The binder covered a patch of strands, a neighbouring helix and several loops on a flavin reductase like domain-containing protein from Spizellomycetales. This surface mixed hydrophobic side chains with charged ones and with backbone groups open to hydrogen bonding.

Target sequence: MSTPLPPFSSSSSFTLTQPPHPSWVPTAHQPAPAHHGRTLTLDPAEMAKPDAYKLLISAVVPRPIALVCTEDKETGTINVAPYSYFNLVCHDPPTLMISVNAGRTGPKDTLRNLLSHPELVINTMSEHFVESANHTTTNFPHSQSELPSSGLTTTPSLLVSPPRIAESCVAFECRVAHINLLHNDDGKQTAAVVLVRVLKVHVKEGVWNKEKQVVDMKEFAPVGRLGGVMYGRVIEGFELHRPVVNASSK

Starting minibinder, 67 residues: MTKEEQIEAYEVMLAVAQSNADQAKKGLEKLKKDGESDEDTEEIYKLSEKAIAKYKKKLKKLLEELS

Co-folded model of the target and the binder:
């Protein structure tokens, strides 16, 4: 029989450690561990589609998560859905991306809403509300919001029509800057890569380090997406600085 | 927002909607050569054309108010 998983450790929080090899110096090698063995070469085109999918999402980790609010302007219905195909693209202009994949009602509603009204809120995801945020993956009919059953609450945005998620530590009010439509080899639309311009950033005072002008990792307690249905915590980090090269005799 | 800022925003929205329509149309033309279609691409084209019309109307009104 399998051993029950241990309870979530709410007492664990973000801490810093030394780097993995604090004695490393330039020119030193860091060879692969012998137990990794030989390299396998896999071709996604020769794999069953589910296996290729599992390979990709287990290898491209950890993924940041966008909890995205959009609005159907005809009905006023608010769509909320998480996207782990999400990243920072550029800081000037301030630009993020999400990829909206076909094949589920939720992703299709996001794209439909953005094509008709190109405003959105990207909310970050933290440990304290991860179950509510995950519930927004539920496949609801087009006319129904995910909000009521999720337990999430909203706060009005300043510039864009969709609201912010009140539980989130950081929210980005955004406008679509570009959409790149992807089609598979059969010509079917399978994804839309959405670049968004950040118009405003809302940060909870309790996670903002004003002296350093950064979000505090300990208070933020973000989660990332891993392979399968797994999420990961960010509870340890380490810093690597550029080694100091003393070029002067003084 | 100022009227200038609103005009700039709608100009971006119009450009994005036009890009979406062009991409969808190109995809549909490629499929048509093989006697095929894609419902999702057709919906994208329809919604994008509706958005283009909406933004052109809003821009015309804003520009008239500015002059």
């Amino acid at each position: 029989m399998s051993t029950p998983l241990p309870p979530f450790s709410s007492s664990s929080s973000f801490t810093l450690t030394q780097p993995p090899h604090p004695s490393w110096v330039p020119t030193a090698h860091q060879p692969a561990p012998a137990h990794h063995g030989r390299t396998l070469t896999l071709d996604p085109a020769e794999m069953a589609k589910p296996d290729a999918y599992k390979l990709l999402i287990s290898a491209v980790v950890p993924r940041p998560i966008a909890l995205v609010c959009t609005e159907d302007k005809e009905t006023g219905t608010i769509n909320v859905a998480p996207y782990s195909y999400f990243n920072l693209v550029c800081h000037d202009p301030p630009t993020l991306m999400i990829s909206v994949n076909a094949g589920r009602t939720g992703p299709k509603d996001t794209l439909r809403n953005l094509l008709s009204h190109p405003e959105l809120v990207i909310n970050t995801m933290s440990e304290h509300f991860v179950e509510s945020a995950n519930h927004t993956t539920t496949n609801f009919p087009h006319s129904q919001s995910e909000l009521p059953s999720s337990g999430l609450t909203t706060t009005p945005s300043l510039l864009v029509s969709p609201p912010r998620i009140a539980e989130s530590c950081v929210a980005f009010e955004c406008r679509v800057a570009h959409i790149n439509l992807l089609h598979n080899d059969d010509g079917k639309q399978t994804a839309a890569v959405v670049l968004v311009r950040v118009l405003k950033v809302h940060v909870k005072e309790g996670v903002w380090n004003k002296e350093k002008q950064v979000v505090d990792m300990k208070e933020f307690a973000p989660v990332g997406r891993l392979g399968g249905v797994m999420y990961g915590r960010v509870i340890e980090g380490f810093e690597l600085h550029r080694p100091v090269v003393n070029a002067s005799s003084k | 927002m100022t009227k200038e800022e609103q005009i700039e925003a709608y100009e971006v929205m119009l450009a994005v909607a036009q890009s979406n329509a062009d991409q969808a149309k190109k995809g549909l033309e490629k499929l048509k050569k093989d006697g095929e279609s894609d419902e999702d691409t057709e919906e994208i084209y329809k919604l994008s054309e509706k958005a283009i019309a909406k933004y052109k109307k809003k821009l015309k009104k804003l520009l008239e108010e500015l002059s």

The binder's first helix lay along the target strand running from R175 to L181. Its second helix crossed target R112, L115 and S116, and the loop between the helices met target K188 and Q189. All structures and binding effects described here were computed, not measured, and may be mistaken.

The first candidate was D40H, in the binder's second helix, where the aspartate formed a salt bridge with target K108. The mutation made no clear difference to predicted binding, so the starting sequence remained the working design. Histidine rested against target A102, G106 and P107 and hydrogen-bonded to the backbone of G103 and G106. These contacts may have merely offset the lost salt bridge.

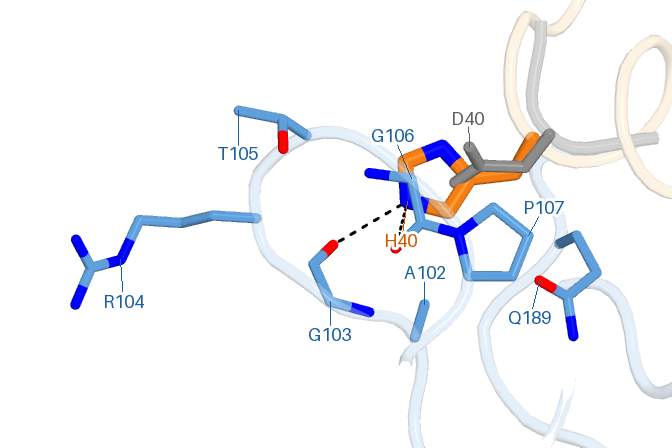
D40H beside target A102 to P107 and Q189, with the old side chain gray, the new one orange and target residues blue. Dashes in these pictures mark polar contacts in a single prediction; the text goes by what most predictions agree on, which may be fewer bonds.

D40N replaced the same aspartate, the partner of target K108, with its neutral amide. Next to the working design, this variant was predicted to bind better, and it was carried forward. Asparagine hydrogen-bonded to the backbone of target G106 and touched Q189, while binder E43 reached target P107 and binder I44 reached target L111. A compact hydrogen-bond donor probably suited this loop better than a carboxylate did.

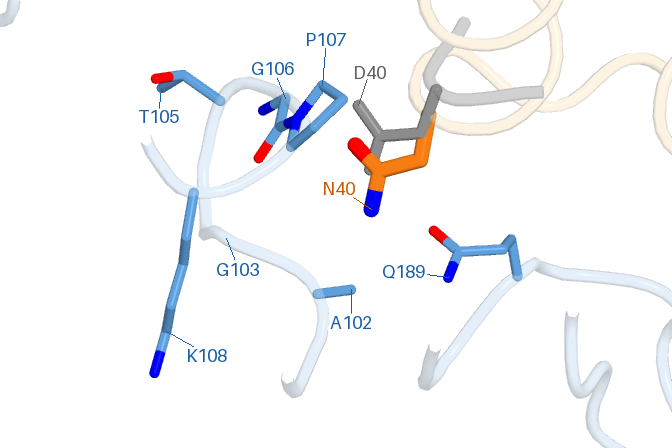
D40N with target G106, P107, K108 and Q189.

I44T put a smaller, polar residue in the second helix, where isoleucine touched target L111, L115, L181 and Q189. It was flagged as probably neutral for predicted affinity and was not kept. Threonine retained L115 and L181 and hydrogen-bonded to Q189, but hydrogen bonds from binder N40 to target G106 and from binder T41 to target H183 disappeared. Gains and losses seemed to cancel.

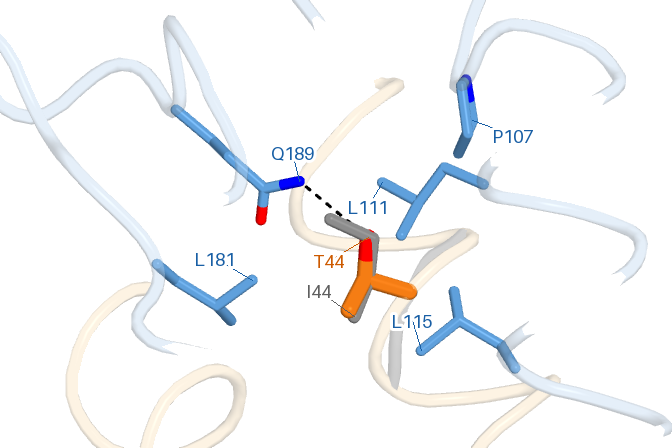
I44T among target L111, L115, L181 and Q189.

N40T removed the asparagine that bonded to the backbone of target G106 and leaned on Q189. It made predicted binding weaker, so N40 stayed. Threonine touched target G106, P107 and Q189 without that hydrogen bond, and binder I44 lost target L111. The short, branched side chain may have been unable to bring its donor to the loop backbone.

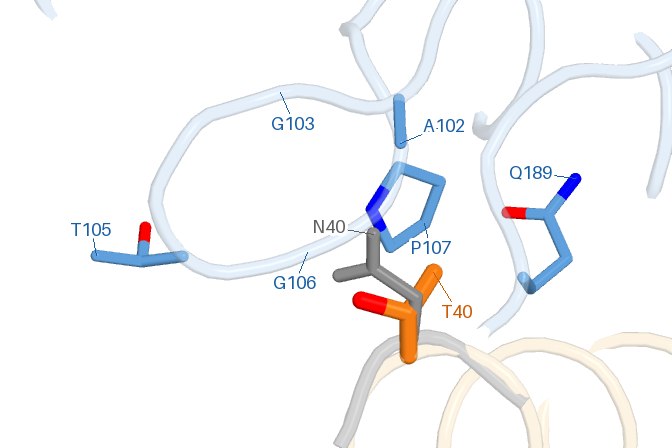
N40T near target G106, P107 and Q189.

Further along the second helix, L47I changed a leucine that lay against target R112 and L115. In the model, the variant bound better than the working design and took its place. Isoleucine kept both contacts and added target S116, although binder I44 lost target L111. Since the two side chains are isomers, the gain probably came from a closer match in shape to the target helix.

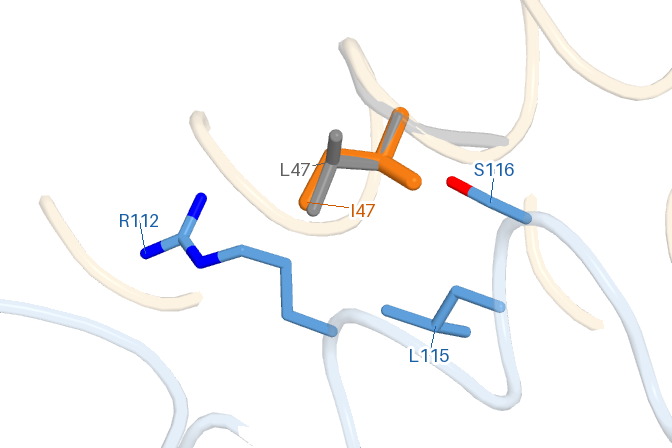
L47I facing target R112, L115 and S116.

I47Q substituted a polar amide for the isoleucine that now spanned target R112, L115 and S116. The prediction flagged a possible loss of affinity, and I47 was retained. Glutamine touched only L115, and renewed contact between binder I44 and target L111 did not compensate. The leucine and the hydrocarbon stem of the arginine likely favored a nonpolar partner.

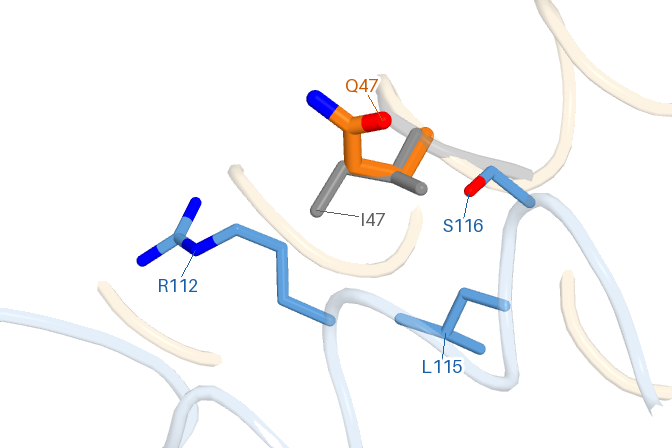
I47Q beside target R112, L115 and S116.

In the binder's loop, S37Q lengthened a residue whose backbone hydrogen-bonded to target K188. It left computed binding about the same and was set aside. The backbone bond persisted, as would be plausible for many side chains here. A salt bridge also appeared between binder E36 and target K188, with no evident benefit.

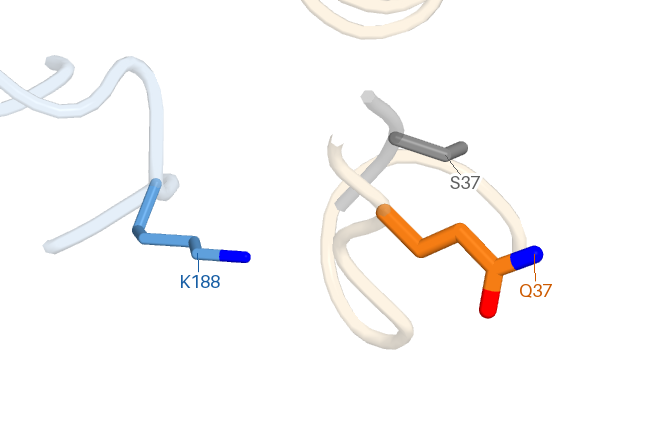
S37Q next to target K188.

V16I added a carbon to a first-helix valine that only grazed target V176 and A177. The variant was predicted to bind about as well as the working design, which kept its valine. Isoleucine settled against V176 and binder I44 touched target L111, but binder I47 slipped off target S116. The site appeared to tolerate a little more hydrophobic bulk without rewarding it.

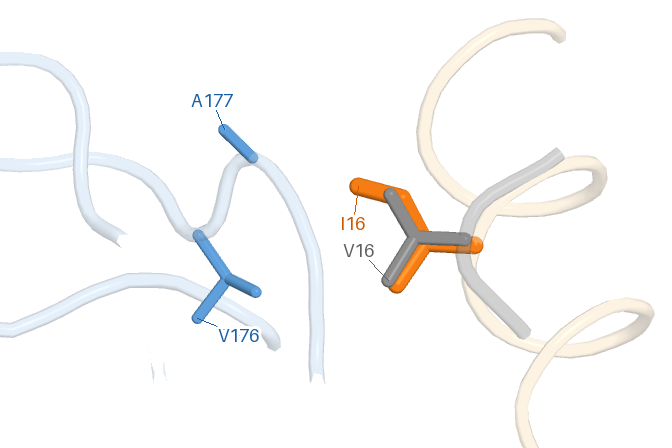
V16I over target V176 and A177.

I47N placed a short amide where isoleucine covered target R112, L115 and S116. It was flagged for a large predicted loss of affinity and was dropped. Asparagine reached only L115, and binder N40 lost its hydrogen bond to target G106. As with glutamine, a polar group probably fitted this surface poorly, and the shorter reach and disturbed loop contact may explain the steeper fall.

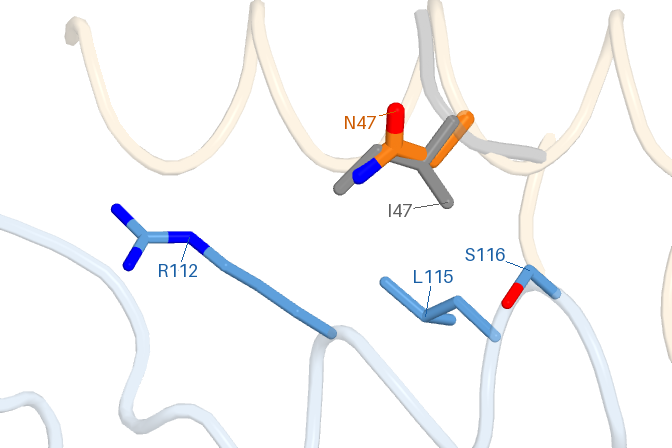
I47N with target R112, L115 and S116.

I44M offered a longer, flexible side chain in place of the isoleucine touching target L115, L181 and Q189. It made modelled binding essentially no different, so I44 stayed. Methionine spread across target P107, L111, L115 and L181, while hydrogen bonds from binder Q23 to target I179 and from binder S37 to target K188 were lost. Broader hydrophobic contact seemed to come at the expense of polar contacts elsewhere.

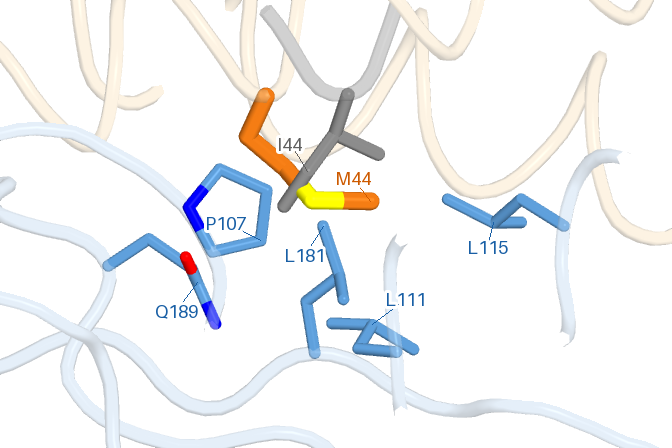
I44M among target P107, L111, L115, L181 and Q189.

I47F brought an aromatic ring to the isoleucine's site on target R112, L115 and S116. Compared with the working design, this candidate was expected to bind worse, and it was not adopted. Phenylalanine kept R112 and L115 but missed S116, and binder E43 lost its salt bridge to target R112. Hydrophobicity alone was apparently insufficient, perhaps because the ring crowded the arginine.

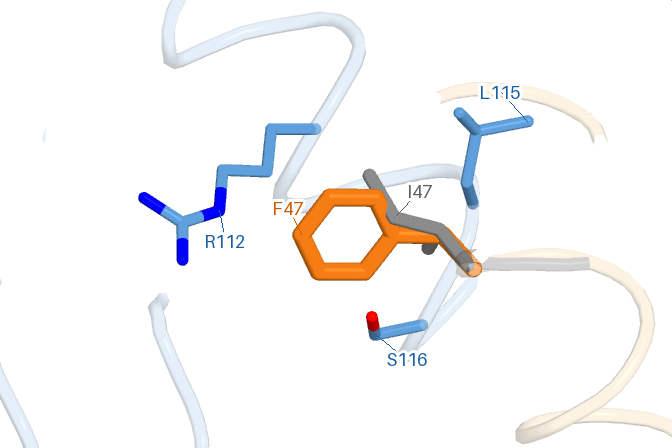
I47F against target R112, L115 and S116.

In the first helix, Q23M replaced a glutamine that touched target L181 and hydrogen-bonded to the backbone of I179 and L181. The computation flagged a possible affinity loss, and Q23 was kept. Methionine contacted both residues but could not reproduce the hydrogen bonds, probably leaving the strand's polar groups unsatisfied. Binder S37 and N40 also lost their hydrogen bonds to the target.

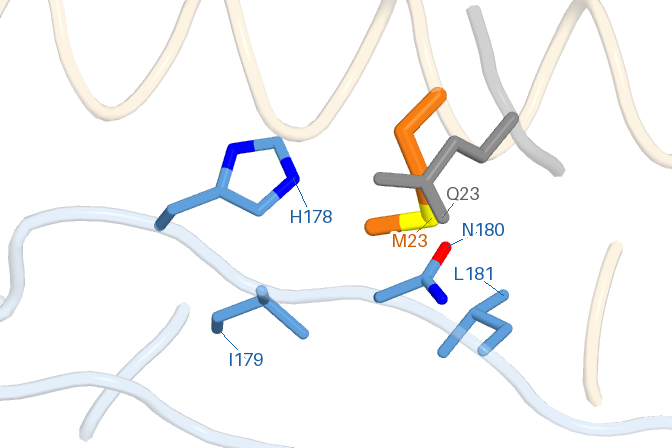
Q23M along target H178, I179, N180 and L181.

M13H changed a first-helix methionine that, in the working design, rested on target P118. It made predicted binding stronger and was carried forward. Histidine touched both P118 and R175. Binder V16 gained contact with target V176, and binder Y55 traded its hydrogen bond to target S116 for one to H117 while meeting P118. The flat, polar ring may have helped seat this end of both helices.

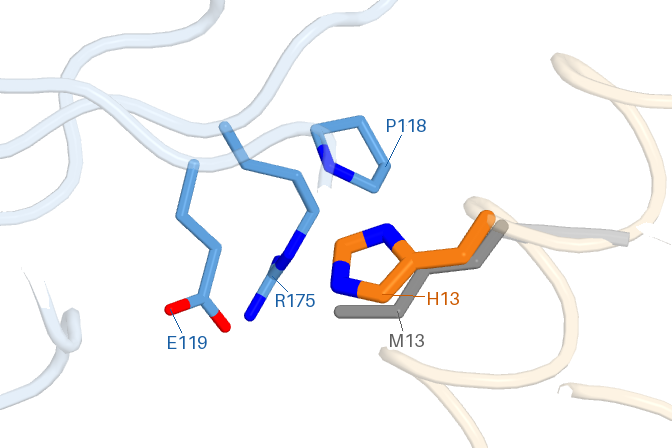
M13H near target P118, E119 and R175.

G27Q added a side chain to a first-helix position that had no lasting contact with the target. This variant was predicted to bind better than the working design and succeeded it. Glutamine lay against target H183 and hydrogen-bonded to the backbone of G187. Binder H13 gained a hydrogen bond to target E119, while binder N40 lost its bond to target G106 and touched P107. Bridging an empty gap likely helped, and replacing glycine may also have steadied the helix.

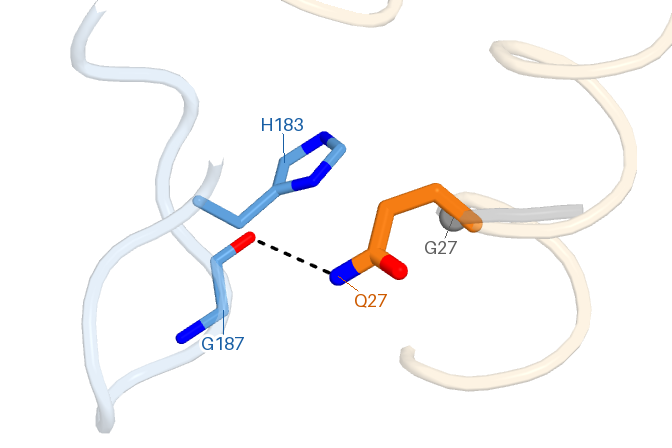
G27Q with target H183 and G187.

E36K reversed the charge of a binder loop residue that just brushed target D186. It was flagged as unlikely to alter predicted affinity and was left out. Lysine stayed equally marginal to D186, suggesting that an opposite charge was worth little without a close, steady pairing.

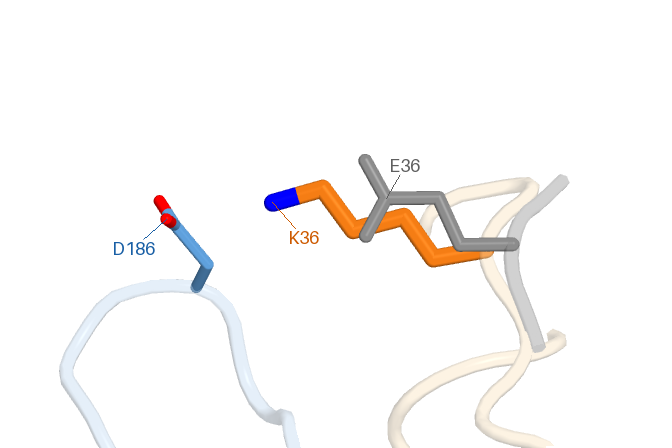
E36K near target D186.

L63R changed a leucine near the end of the second helix that made no consistent target contact. It left predicted binding about where it was, and L63 remained. Arginine found no stable partner on the target either, presumably because the position lay too far from the interface.

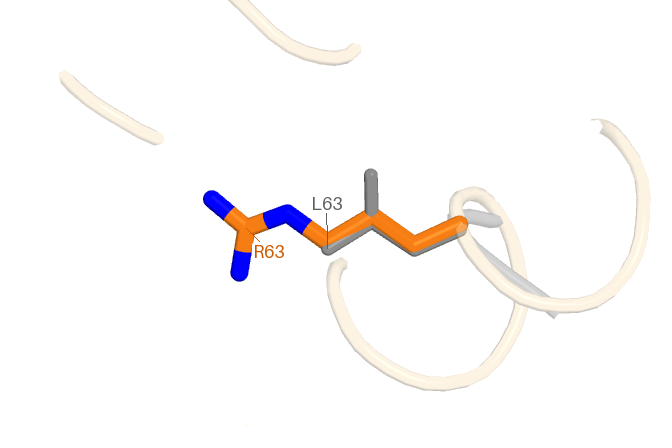
L63R, with no target residue close enough to be drawn.

V16K introduced a long, charged side chain where valine now sat against target V176 and A177. Next to the working design, the variant was predicted to bind far worse, and it was rejected. Lysine touched A177 and hydrogen-bonded to its backbone but gave up V176. Binder H13 lost its bond to target E119 and binder M1 left target L159, though some contacts formed elsewhere. Confining a charge in a snug, nonpolar site probably cost more than these returned.

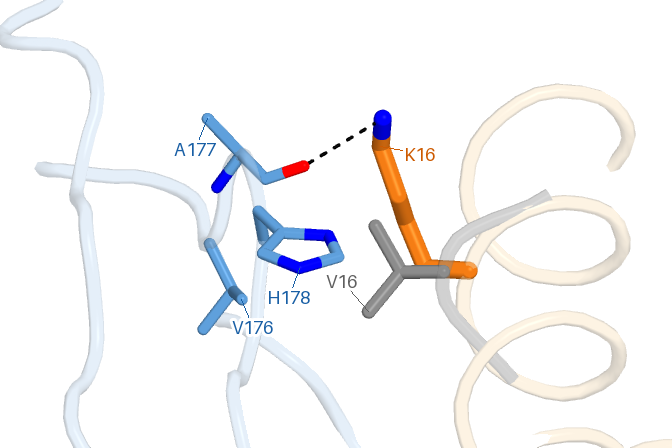
V16K beside target V176, A177 and H178.

The best design overall combined D40N, L47I, M13H and G27Q, and it was predicted to bind far better than the start, with a confidently modelled interface.

Final sequence: MTKEEQIEAYEVHLAVAQSNADQAKKQLEKLKKDGESDENTEEIYKISEKAIAKYKKKLKKLLEELS

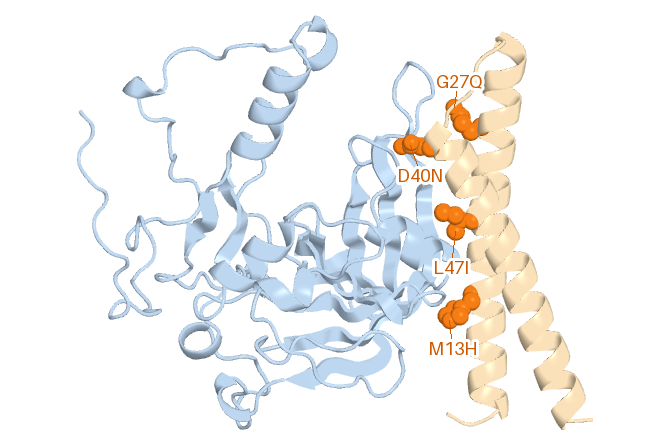
The whole final complex, with the target pale blue, the binder pale orange and side chains that differ from the start as orange spheres.

Along the binder's first helix, the predictions favored histidine at 13 against target P118, E119 and R175, and a small hydrophobe, valine or isoleucine, at 16 over target V176 and A177. They favored glutamine at 23 and 27, where the amides reached target backbone at I179, L181 and G187. On the second helix they favored asparagine at 40 beside target G106, P107 and Q189, although its hydrogen bond shifted to Q189 in the final design. Position 47 was selective, with isoleucine ahead of every alternative tried on target R112, L115 and S116. Position 44 accepted isoleucine, methionine or threonine, each touching target L115 and L181. Binder N20, D38, E43, K54 and Y55 also lined the interface but were never varied.

The predictions argued against lysine at binder position 16, methionine at 23, threonine at 40, and amides or a phenyl ring at 47. They were indifferent to the mutations tried at 36, 37 and 63. Overall, they favored closely sized aliphatic side chains on the target's nonpolar patches and neutral hydrogen-bonding groups within reach of its exposed backbone.